Designing an antibody Fv against a DUF721 domain-containing protein

The target is a DUF721 domain-containing protein from unclassified Candidatus Gracilibacteria, possibly a single domain of it: MRICYFILKSMKLHLSEQKKILFIKTSVWNSIKNIFQVKKDLDISKYLISIKILENKVIIRTNKPIFNSEAILLEDEIKGEINQKLKKAEIDFEFELIYK

The starting Fv, numbered sequentially along each chain, is: VH: QVQLPESGPRLVKPSETLSLTCSVSGESITSSDYYWTWIRQHPGKGLEWIGNIDYAGKANYSPSLKTRLTISIDTSKNQFYLRLNSATAADTAVYYCARLPDPLGPWFDFGNHFDVWGQGTTVTVSS VL: DIVMTQSPLSLPVTPGEPASISCRSSQSLADEFGLQFLDWYLQKPGQSPQLLIYLADNRGSGVPDRFSGSGSGTYFTLKISRVEAEDVGVYYCMQNLKTPYTFGQGTKVEIK

A model of the two together, with the target as the first chain:
Amino acid sequence: MRICYFILKSMKLHLSEQKKILFIKTSVWNSIKNIFQVKKDLDISKYLISIKILENKVIIRTNKPIFNSEAILLEDEIKGEINQKLKKAEIDFEFELIYK
Amino acid sequence: QVQLPESGPRLVKPSETLSLTCSVSGESITSSDYYWTWIRQHPGKGLEWIGNIDYAGKANYSPSLKTRLTISIDTSKNQFYLRLNSATAADTAVYYCARLPDPLGPWFDFGNHFDVWGQGTTVTVSS
Amino acid sequence: DIVMTQSPLSLPVTPGEPASISCRSSQSLADEFGLQFLDWYLQKPGQSPQLLIYLADNRGSGVPDRFSGSGSGTYFTLKISRVEAEDVGVYYCMQNLKTPYTFGQGTKVEIK
């Protein structure tokens, strides 16, 4: 009985972490897309290759290297929007954006 | 490229066991990043999720099929399997294997959608 | 089980014109963060299904930008801004909030 309960509780924690990670990845990409649309009139939806979360690092890969230099110039706006979404969801996550 | 070819007998007699193999190529099935899935498509009807299995052999089944269904994995052969006991005409379908990324995985855009499908194999349950 | 209902089930189209498909779920597809667990798949004649849209409004890799998804809760829409001949096939919505994952009945898109 104790093992079954402990296993079920562990599974619930894993599913909650999956949803939180998916929300963070989605919030990051949607914020980047929105800022580029507003500031550059540019739809970057198809440029994304991957978003990875490793500890405090959010690693973003695209198929357009010139995007990276533009995103760095917009980083304050991008992080501002991400942090607003995370605060609304009560997620405490400090992070560094890394473009590759 | 990752590919998921399905194989197995195309004709199964009623009351016998339907058995299919999905051979994973282009990546290792031992990755914790994916759930390996069976989906079927009935003639003239839509798609039905059957179940999945992870690299560790933990399987999840559709409640409607659970009593007849076994999904298993052989990591040494890079394959996973579908076994459906007591076949009936209602089990006649095209059977697909498909890959579901785990959102916690470091190698994909976003998880929880079927990103790679096999070509499908038709199984007929008939006398 | 979450029941998914598509409309229309058959959609004859003229190339160059817009098309729209709706999908309704028997319960909300939103999680605690507001993500919408609704995908759209296209199955072209003689082919396996392929992803078009995930999480209601995100285009899959390599999917043309004439495809767009929208909606939340229990009502979702797939739009094609200008239909091309290669867009024929059966379109499916699918919920992946809860197992068993369930599909709509499909919408057959064909040229008039």

All structures and binding effects described here are inferred by computation, not observed in experiments.

What does heavy P103R do in CDR-H3? The modelled interaction gets stronger, and this design becomes the parent, the best so far on which further changes are made. Pro103 packs against the target's helical Gln18 and Leu22, and its backbone hydrogen-bonds to target Lys25. Arg103 only grazes Leu22, and the pose shifts. Heavy Phe108 takes up contact with Leu22 and a backbone bond to Lys25, while heavy Asp102 loses its bond to Gln18 and heavy Leu104 leaves target Glu17 and Ile21. The benefit may come from letting the loop settle differently once the rigid proline is gone.

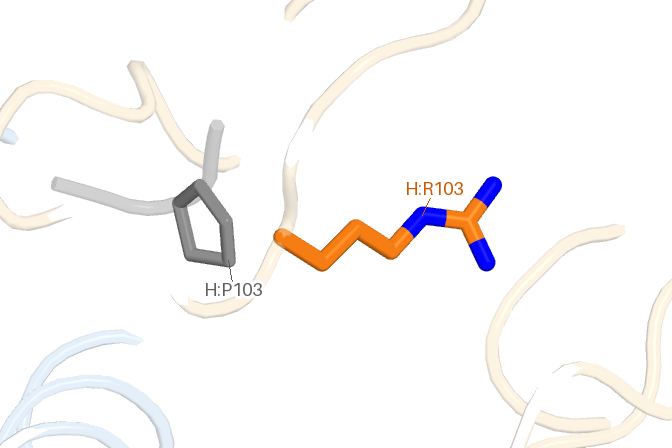
Heavy P103R with the old binder laid onto the new pose, the old side chain gray and the new one orange; target residues, blue in these close-ups, are too distant to appear. Each close-up shows one of several predicted models, with close polar atoms joined by dashes; a bond that most other predictions lack is treated as absent in the text.

How does heavy D109E fare, adding one carbon to an acidic side chain? The calculation favors it, and it is carried forward. Asp109 lies against Ser50 and Lys52 on a target strand and forms a salt bridge with Lys52. Glu109 keeps these contacts and adds a hydrogen bond to Ser50 and a salt bridge to target Arg61. Its longer reach seems to suit this polar, basic patch, even though light Arg59 loses a salt bridge to target Asp43.

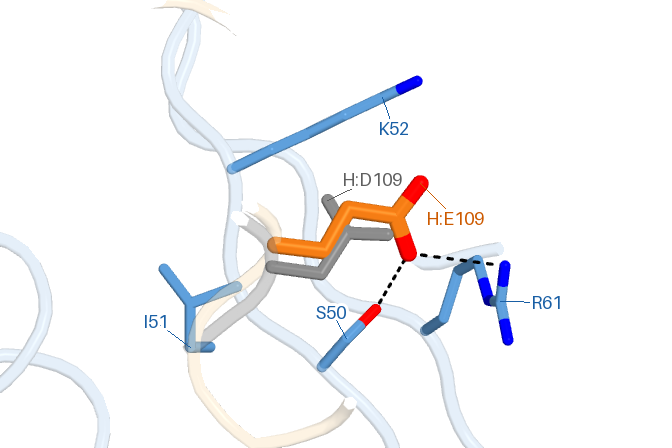
Heavy D109E beside target Ser50, Ile51, Lys52 and Arg61.

What follows from heavy W107D, also in CDR-H3? It underperforms badly in silico, and the parent stays. Trp107 has no steady contact with the target, yet with aspartate there the complex cannot be placed with confidence. The contacts do not explain this; the large ring may help shape the loop.

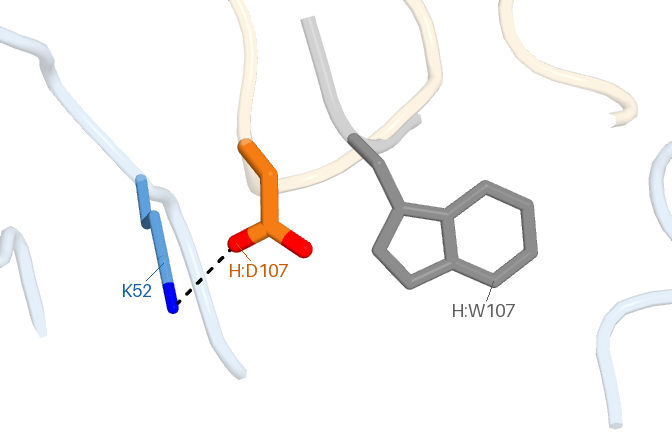
Heavy W107D near target Lys52.

What about heavy G105N together with heavy F110H? The modelled interaction gets much weaker, with no reliable pose, and both are dropped. In the parent, Gly105 merely brushes target Lys25. Phe110 packs against the target's helical Lys25, Thr26 and Trp29 and makes a backbone-to-backbone hydrogen bond with Ile51 on the strand. A smaller, more polar histidine plausibly fills that space less well, but asparagine could also restrict the loop, so neither change can be singled out.

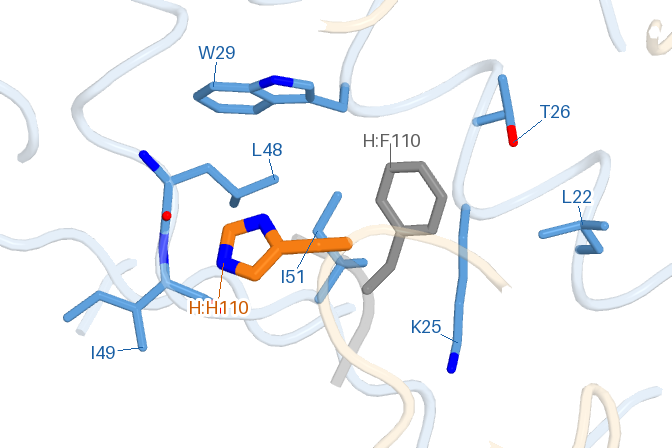
Heavy F110H among target Leu22, Lys25, Thr26, Trp29, Leu48, Ile49 and Ile51.

How does CDR-L1 respond to light E32Q with light F33W? The pair is strongly disfavored by the calculation and is set aside. The parent's Glu32 forms a salt bridge with target Lys19, while Phe33 rests on target Lys19, Lys20, Phe23 and Ile91. The variant has no dependable pose. Glutamine removes the charge and tryptophan needs more room, and either or both could be responsible.

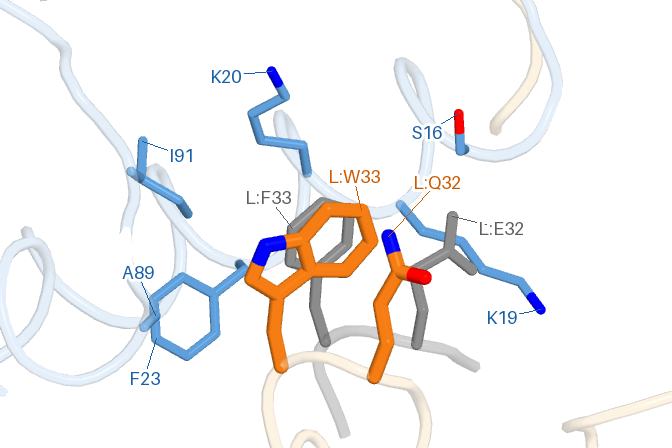
Light E32Q and F33W with target Ser16, Lys19, Lys20, Phe23, Ala89 and Ile91.

What is the effect of one added hydroxyl, in heavy F108Y? The modelled interaction becomes far weaker, so Phe108 remains. That residue packs on target Leu22 and bonds to Lys25 through its backbone, whereas the tyrosine variant finds no convincing placement. Tyrosine offers the same backbone, which suggests that the extra polar group is poorly accommodated, either against the target or within the loop.

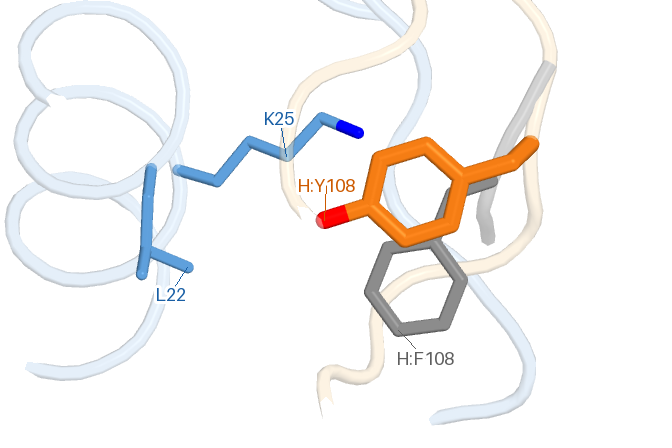
Heavy F108Y beside target Leu22 and Lys25.

What happens when heavy N112K in CDR-H3 is combined with light N96T in CDR-L3? The combination outperforms the parent in silico, and both changes are kept. Asn112 only skims target Ile49 and Ser50, while Lys112 packs against Ser50, although this brings its positive charge close to target Arg61. Light position 96 has no steady target contact before or after. The added packing may outweigh the repulsion, but the two changes cannot be credited separately.

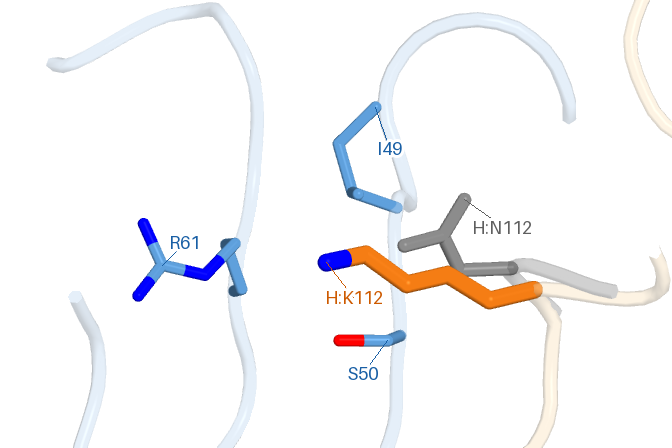
Heavy N112K near target Ile49, Ser50 and Arg61.

And if that position changes again, with heavy K112T? The calculation disfavors this by a wide margin, and Lys112 stays. Threonine removes the like charge near target Arg61, but it also gives up the packing on Ser50 and just grazes Ile49. Heavy Glu109 gains packing on Ser50 without making up the loss. Since both asparagine and threonine barely reach the strand, length appears to matter more here than avoiding the repulsion.

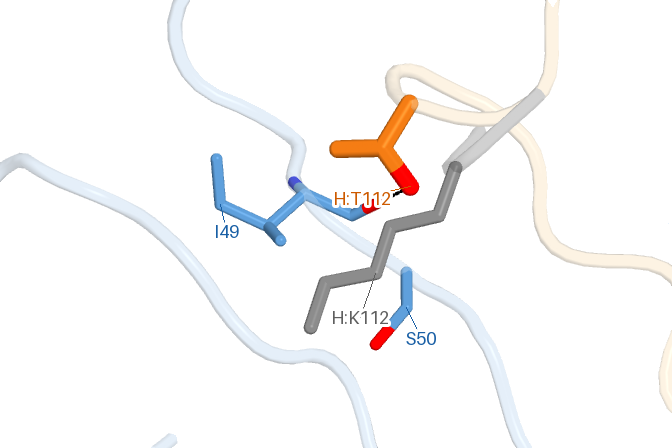
Heavy K112T beside target Ile49 and Ser50.

How do heavy G105S and heavy H113Y work together in CDR-H3? The modelled interaction strengthens, and both join the parent. Where Gly105 hardly meets target Lys25, Ser105 makes a backbone hydrogen bond to it, and heavy Pro106 gains one too. Neither histidine nor tyrosine at 113 makes steady target contact. The loop may now present its backbone to Lys25 more effectively, though either change could bring that about.

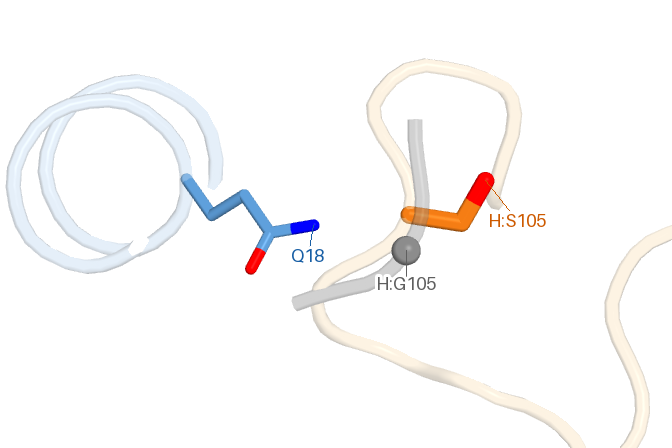
Heavy G105S near target Gln18.

What does heavy T30N do, over in CDR-H1? The modelled interaction is essentially unchanged, and the parent keeps Thr30. Neither residue has a steady contact with the target. Light Phe37 picks up packing on target Leu22 with no evident benefit. A neutral result is reasonable for an exchange of small polar residues away from the interface.

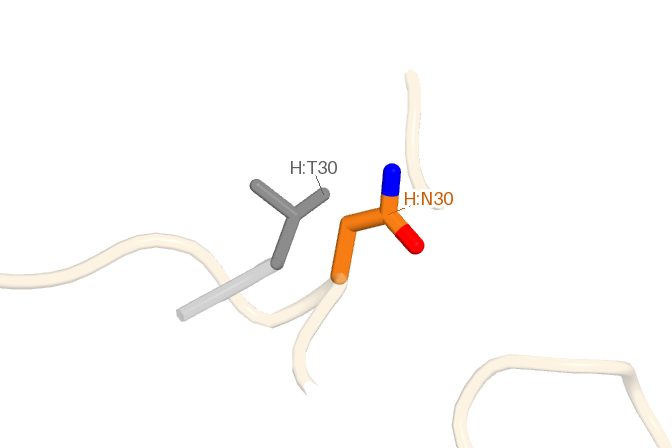
Heavy T30N, with no target residue close enough to be drawn.

What comes of a nonpolar side chain on the strand, with heavy E109V? It underperforms severely in silico and is discarded. In this parent, Glu109 hydrogen-bonds to target Ser50 and packs on Lys52; Val109 only packs on Ser50. Heavy Ser105 also loses its bond to Lys25, and heavy Lys112 moves from Ser50 to Ile49. Heavy Phe108 regains Leu22 and light Arg59 regains its salt bridge to Asp43, but these do not compensate. Across aspartate, glutamate and valine, this site appears to prefer a long acidic side chain that can accept a hydrogen bond.

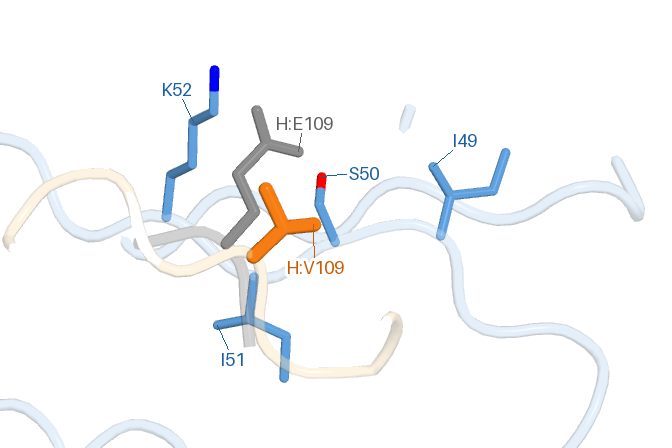
Heavy E109V beside target Ile49, Ser50, Ile51 and Lys52.

How does heavy R103S compare with the parent? The modelled interaction is far weaker, so Arg103 is retained. Arginine only brushes target Leu22, yet the serine variant has no trustworthy pose. Removing proline therefore seems not to be the whole story at this position. Arginine's length or charge may support the loop, but its target contacts do not show how.

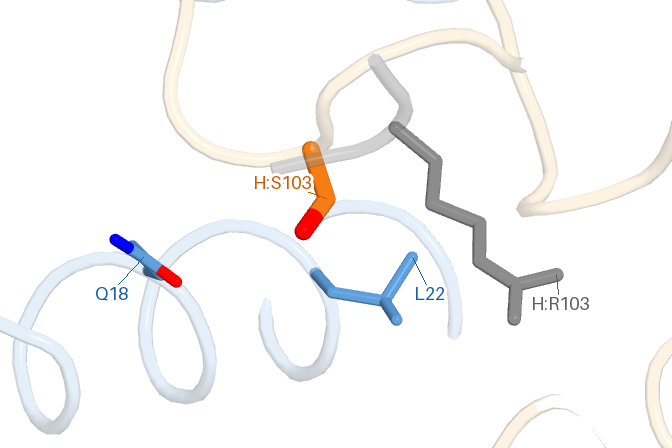
Heavy R103S near target Gln18 and Leu22.

What results from pairing heavy L100R with heavy F108Y? The calculation strongly disfavors the pair, and the parent is unchanged. Leu100, near the start of CDR-H3, has no steady target contact, and Phe108 now contributes just its backbone bond to target Lys25. The variant cannot be positioned reliably. Because F108Y alone already did this to an earlier parent, little can be learned about Arg100.

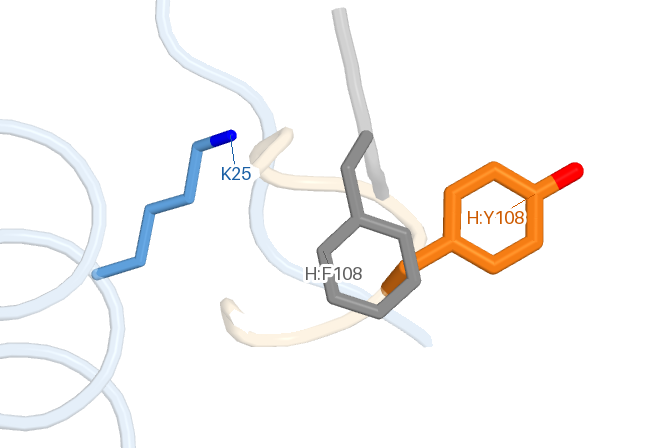
Heavy F108Y near target Lys25, with the variant laid onto the parent's pose.

What about heavy D102K alongside heavy W107D? This design falls far below the parent in silico and is not kept. Asp102 has no steady target contact by now, and Trp107 lightly touches target Tyr5 and Lys25. No well-defined pose emerges after the changes. W107D was damaging by itself and may be enough to account for this, leaving the effect of the charge reversal at 102 unresolved.

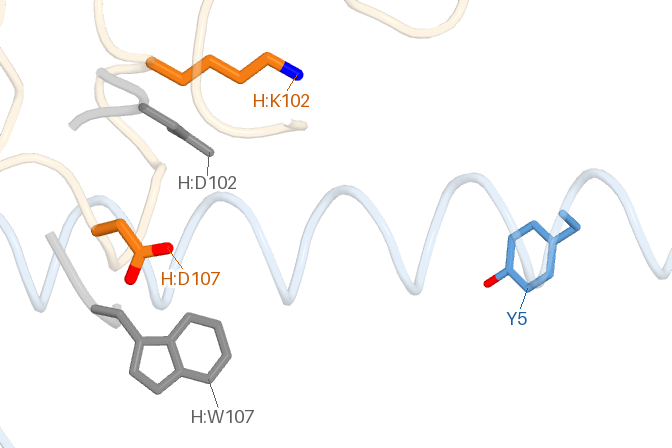
Heavy W107D and D102K, with target Tyr5.

How does heavy F108Y fare in the company of light T99L? The modelled interaction gets weaker, though less sharply than in the earlier steps with Tyr108, and the parent stands. Tyr108 keeps the backbone bond to target Lys25, light position 99 in CDR-L3 makes no steady target contact in either form, and light Phe37 gains packing on target Leu22. These contacts do not explain the decline. Leu99 may soften the cost of tyrosine, but it is not tested alone.

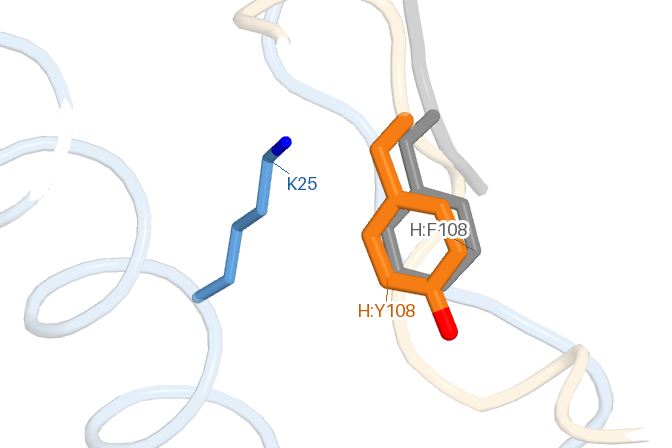
Heavy F108Y beside target Lys25.

What if heavy D102K accompanies heavy F108Y? The pair is heavily disfavored by the calculation and is rejected. In the parent, Asp102 makes no steady target contact and the Phe108 backbone bonds to target Lys25; the variant's placement is uncertain. Every design with Tyr108 has underperformed in silico, so this step again says little about Lys102 itself.

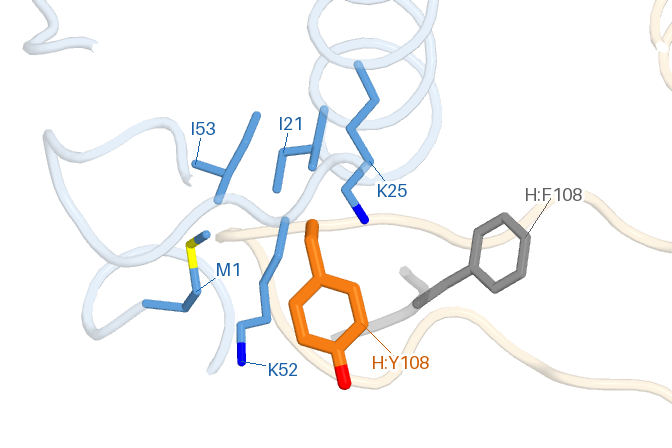
Heavy F108Y with target Met1, Ile21, Lys25, Lys52 and Ile53, the variant laid onto the parent's pose.

What do heavy L100R and heavy D102K do as a pair? The modelled interaction weakens greatly, and neither is carried forward. The original residues make no steady target contact, but replacing both leaves no credible pose, even with Trp107 and Phe108 intact. Extra positive charge may be unwelcome near a lysine-rich target, or the changes may disturb the base of the loop. Their individual effects remain unknown.

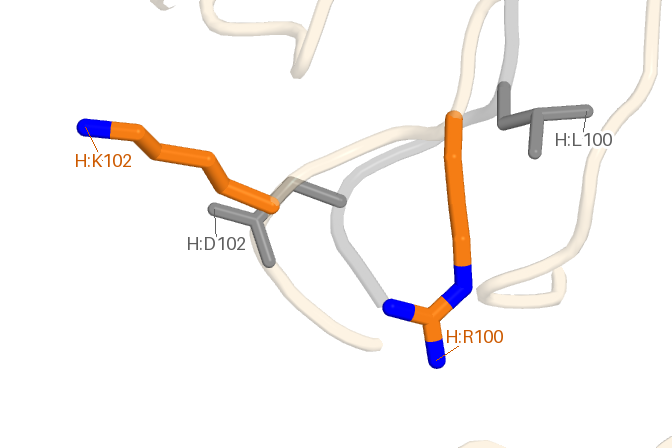
Heavy L100R and D102K, with the variant laid onto the parent's pose and no target residue close enough to be drawn.

The best design overall carries heavy P103R, G105S, D109E, N112K and H113Y, plus light N96T. It far outperforms the starting Fv in silico, and its interface is predicted with confidence. Its sequence is: VH: QVQLPESGPRLVKPSETLSLTCSVSGESITSSDYYWTWIRQHPGKGLEWIGNIDYAGKANYSPSLKTRLTISIDTSKNQFYLRLNSATAADTAVYYCARLPDRLSPWFEFGKYFDVWGQGTTVTVSS VL: DIVMTQSPLSLPVTPGEPASISCRSSQSLADEFGLQFLDWYLQKPGQSPQLLIYLADNRGSGVPDRFSGSGSGTYFTLKISRVEAEDVGVYYCMQTLKTPYTFGQGTKVEIK

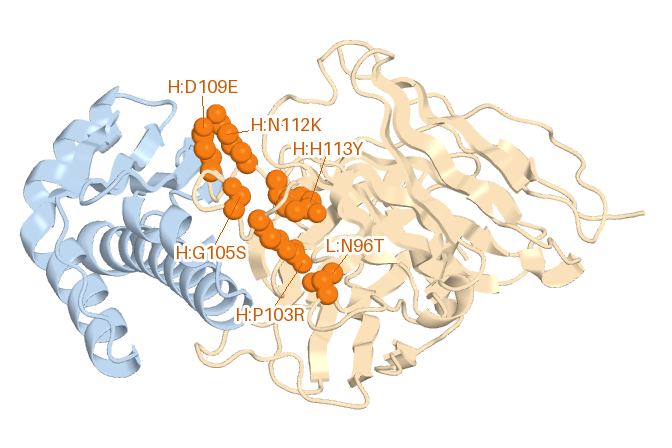
The whole final complex, with the target pale blue, the binder pale orange and the side chains that differ from the start as orange spheres.

The predictions favor a binder that covers the target's helical face with nonpolar side chains. Heavy Phe110 sits against Leu22, Lys25, Thr26 and Trp29, while heavy Leu104, light Leu35 and light Leu55 also pack around Leu22. Light Phe33 covers Lys19, Lys20, Phe23, Ala89 and Ile91, and the acidic light Glu32 pairs with Lys19. Target Lys25 is met by backbone hydrogen bonds from heavy Ser105, Pro106 and Phe108, so the shape of CDR-H3 appears as important as its side chains.

Along the target's strand, the calculation favors a long acid at heavy 109 for Ser50 and Lys52, the backbone bond from heavy Phe110 to Ile51, and a long lysine at heavy 112 reaching Ser50. It also favors keeping heavy Arg103, Trp107 and Phe108, although their side chains touch the target little. It disfavors serine at heavy 103, aspartate at 107, tyrosine at 108, valine at 109 and threonine at 112. Three further pairs are disfavored, with no verdict on their individual members: heavy G105N with F110H, light E32Q with F33W, and heavy L100R with D102K.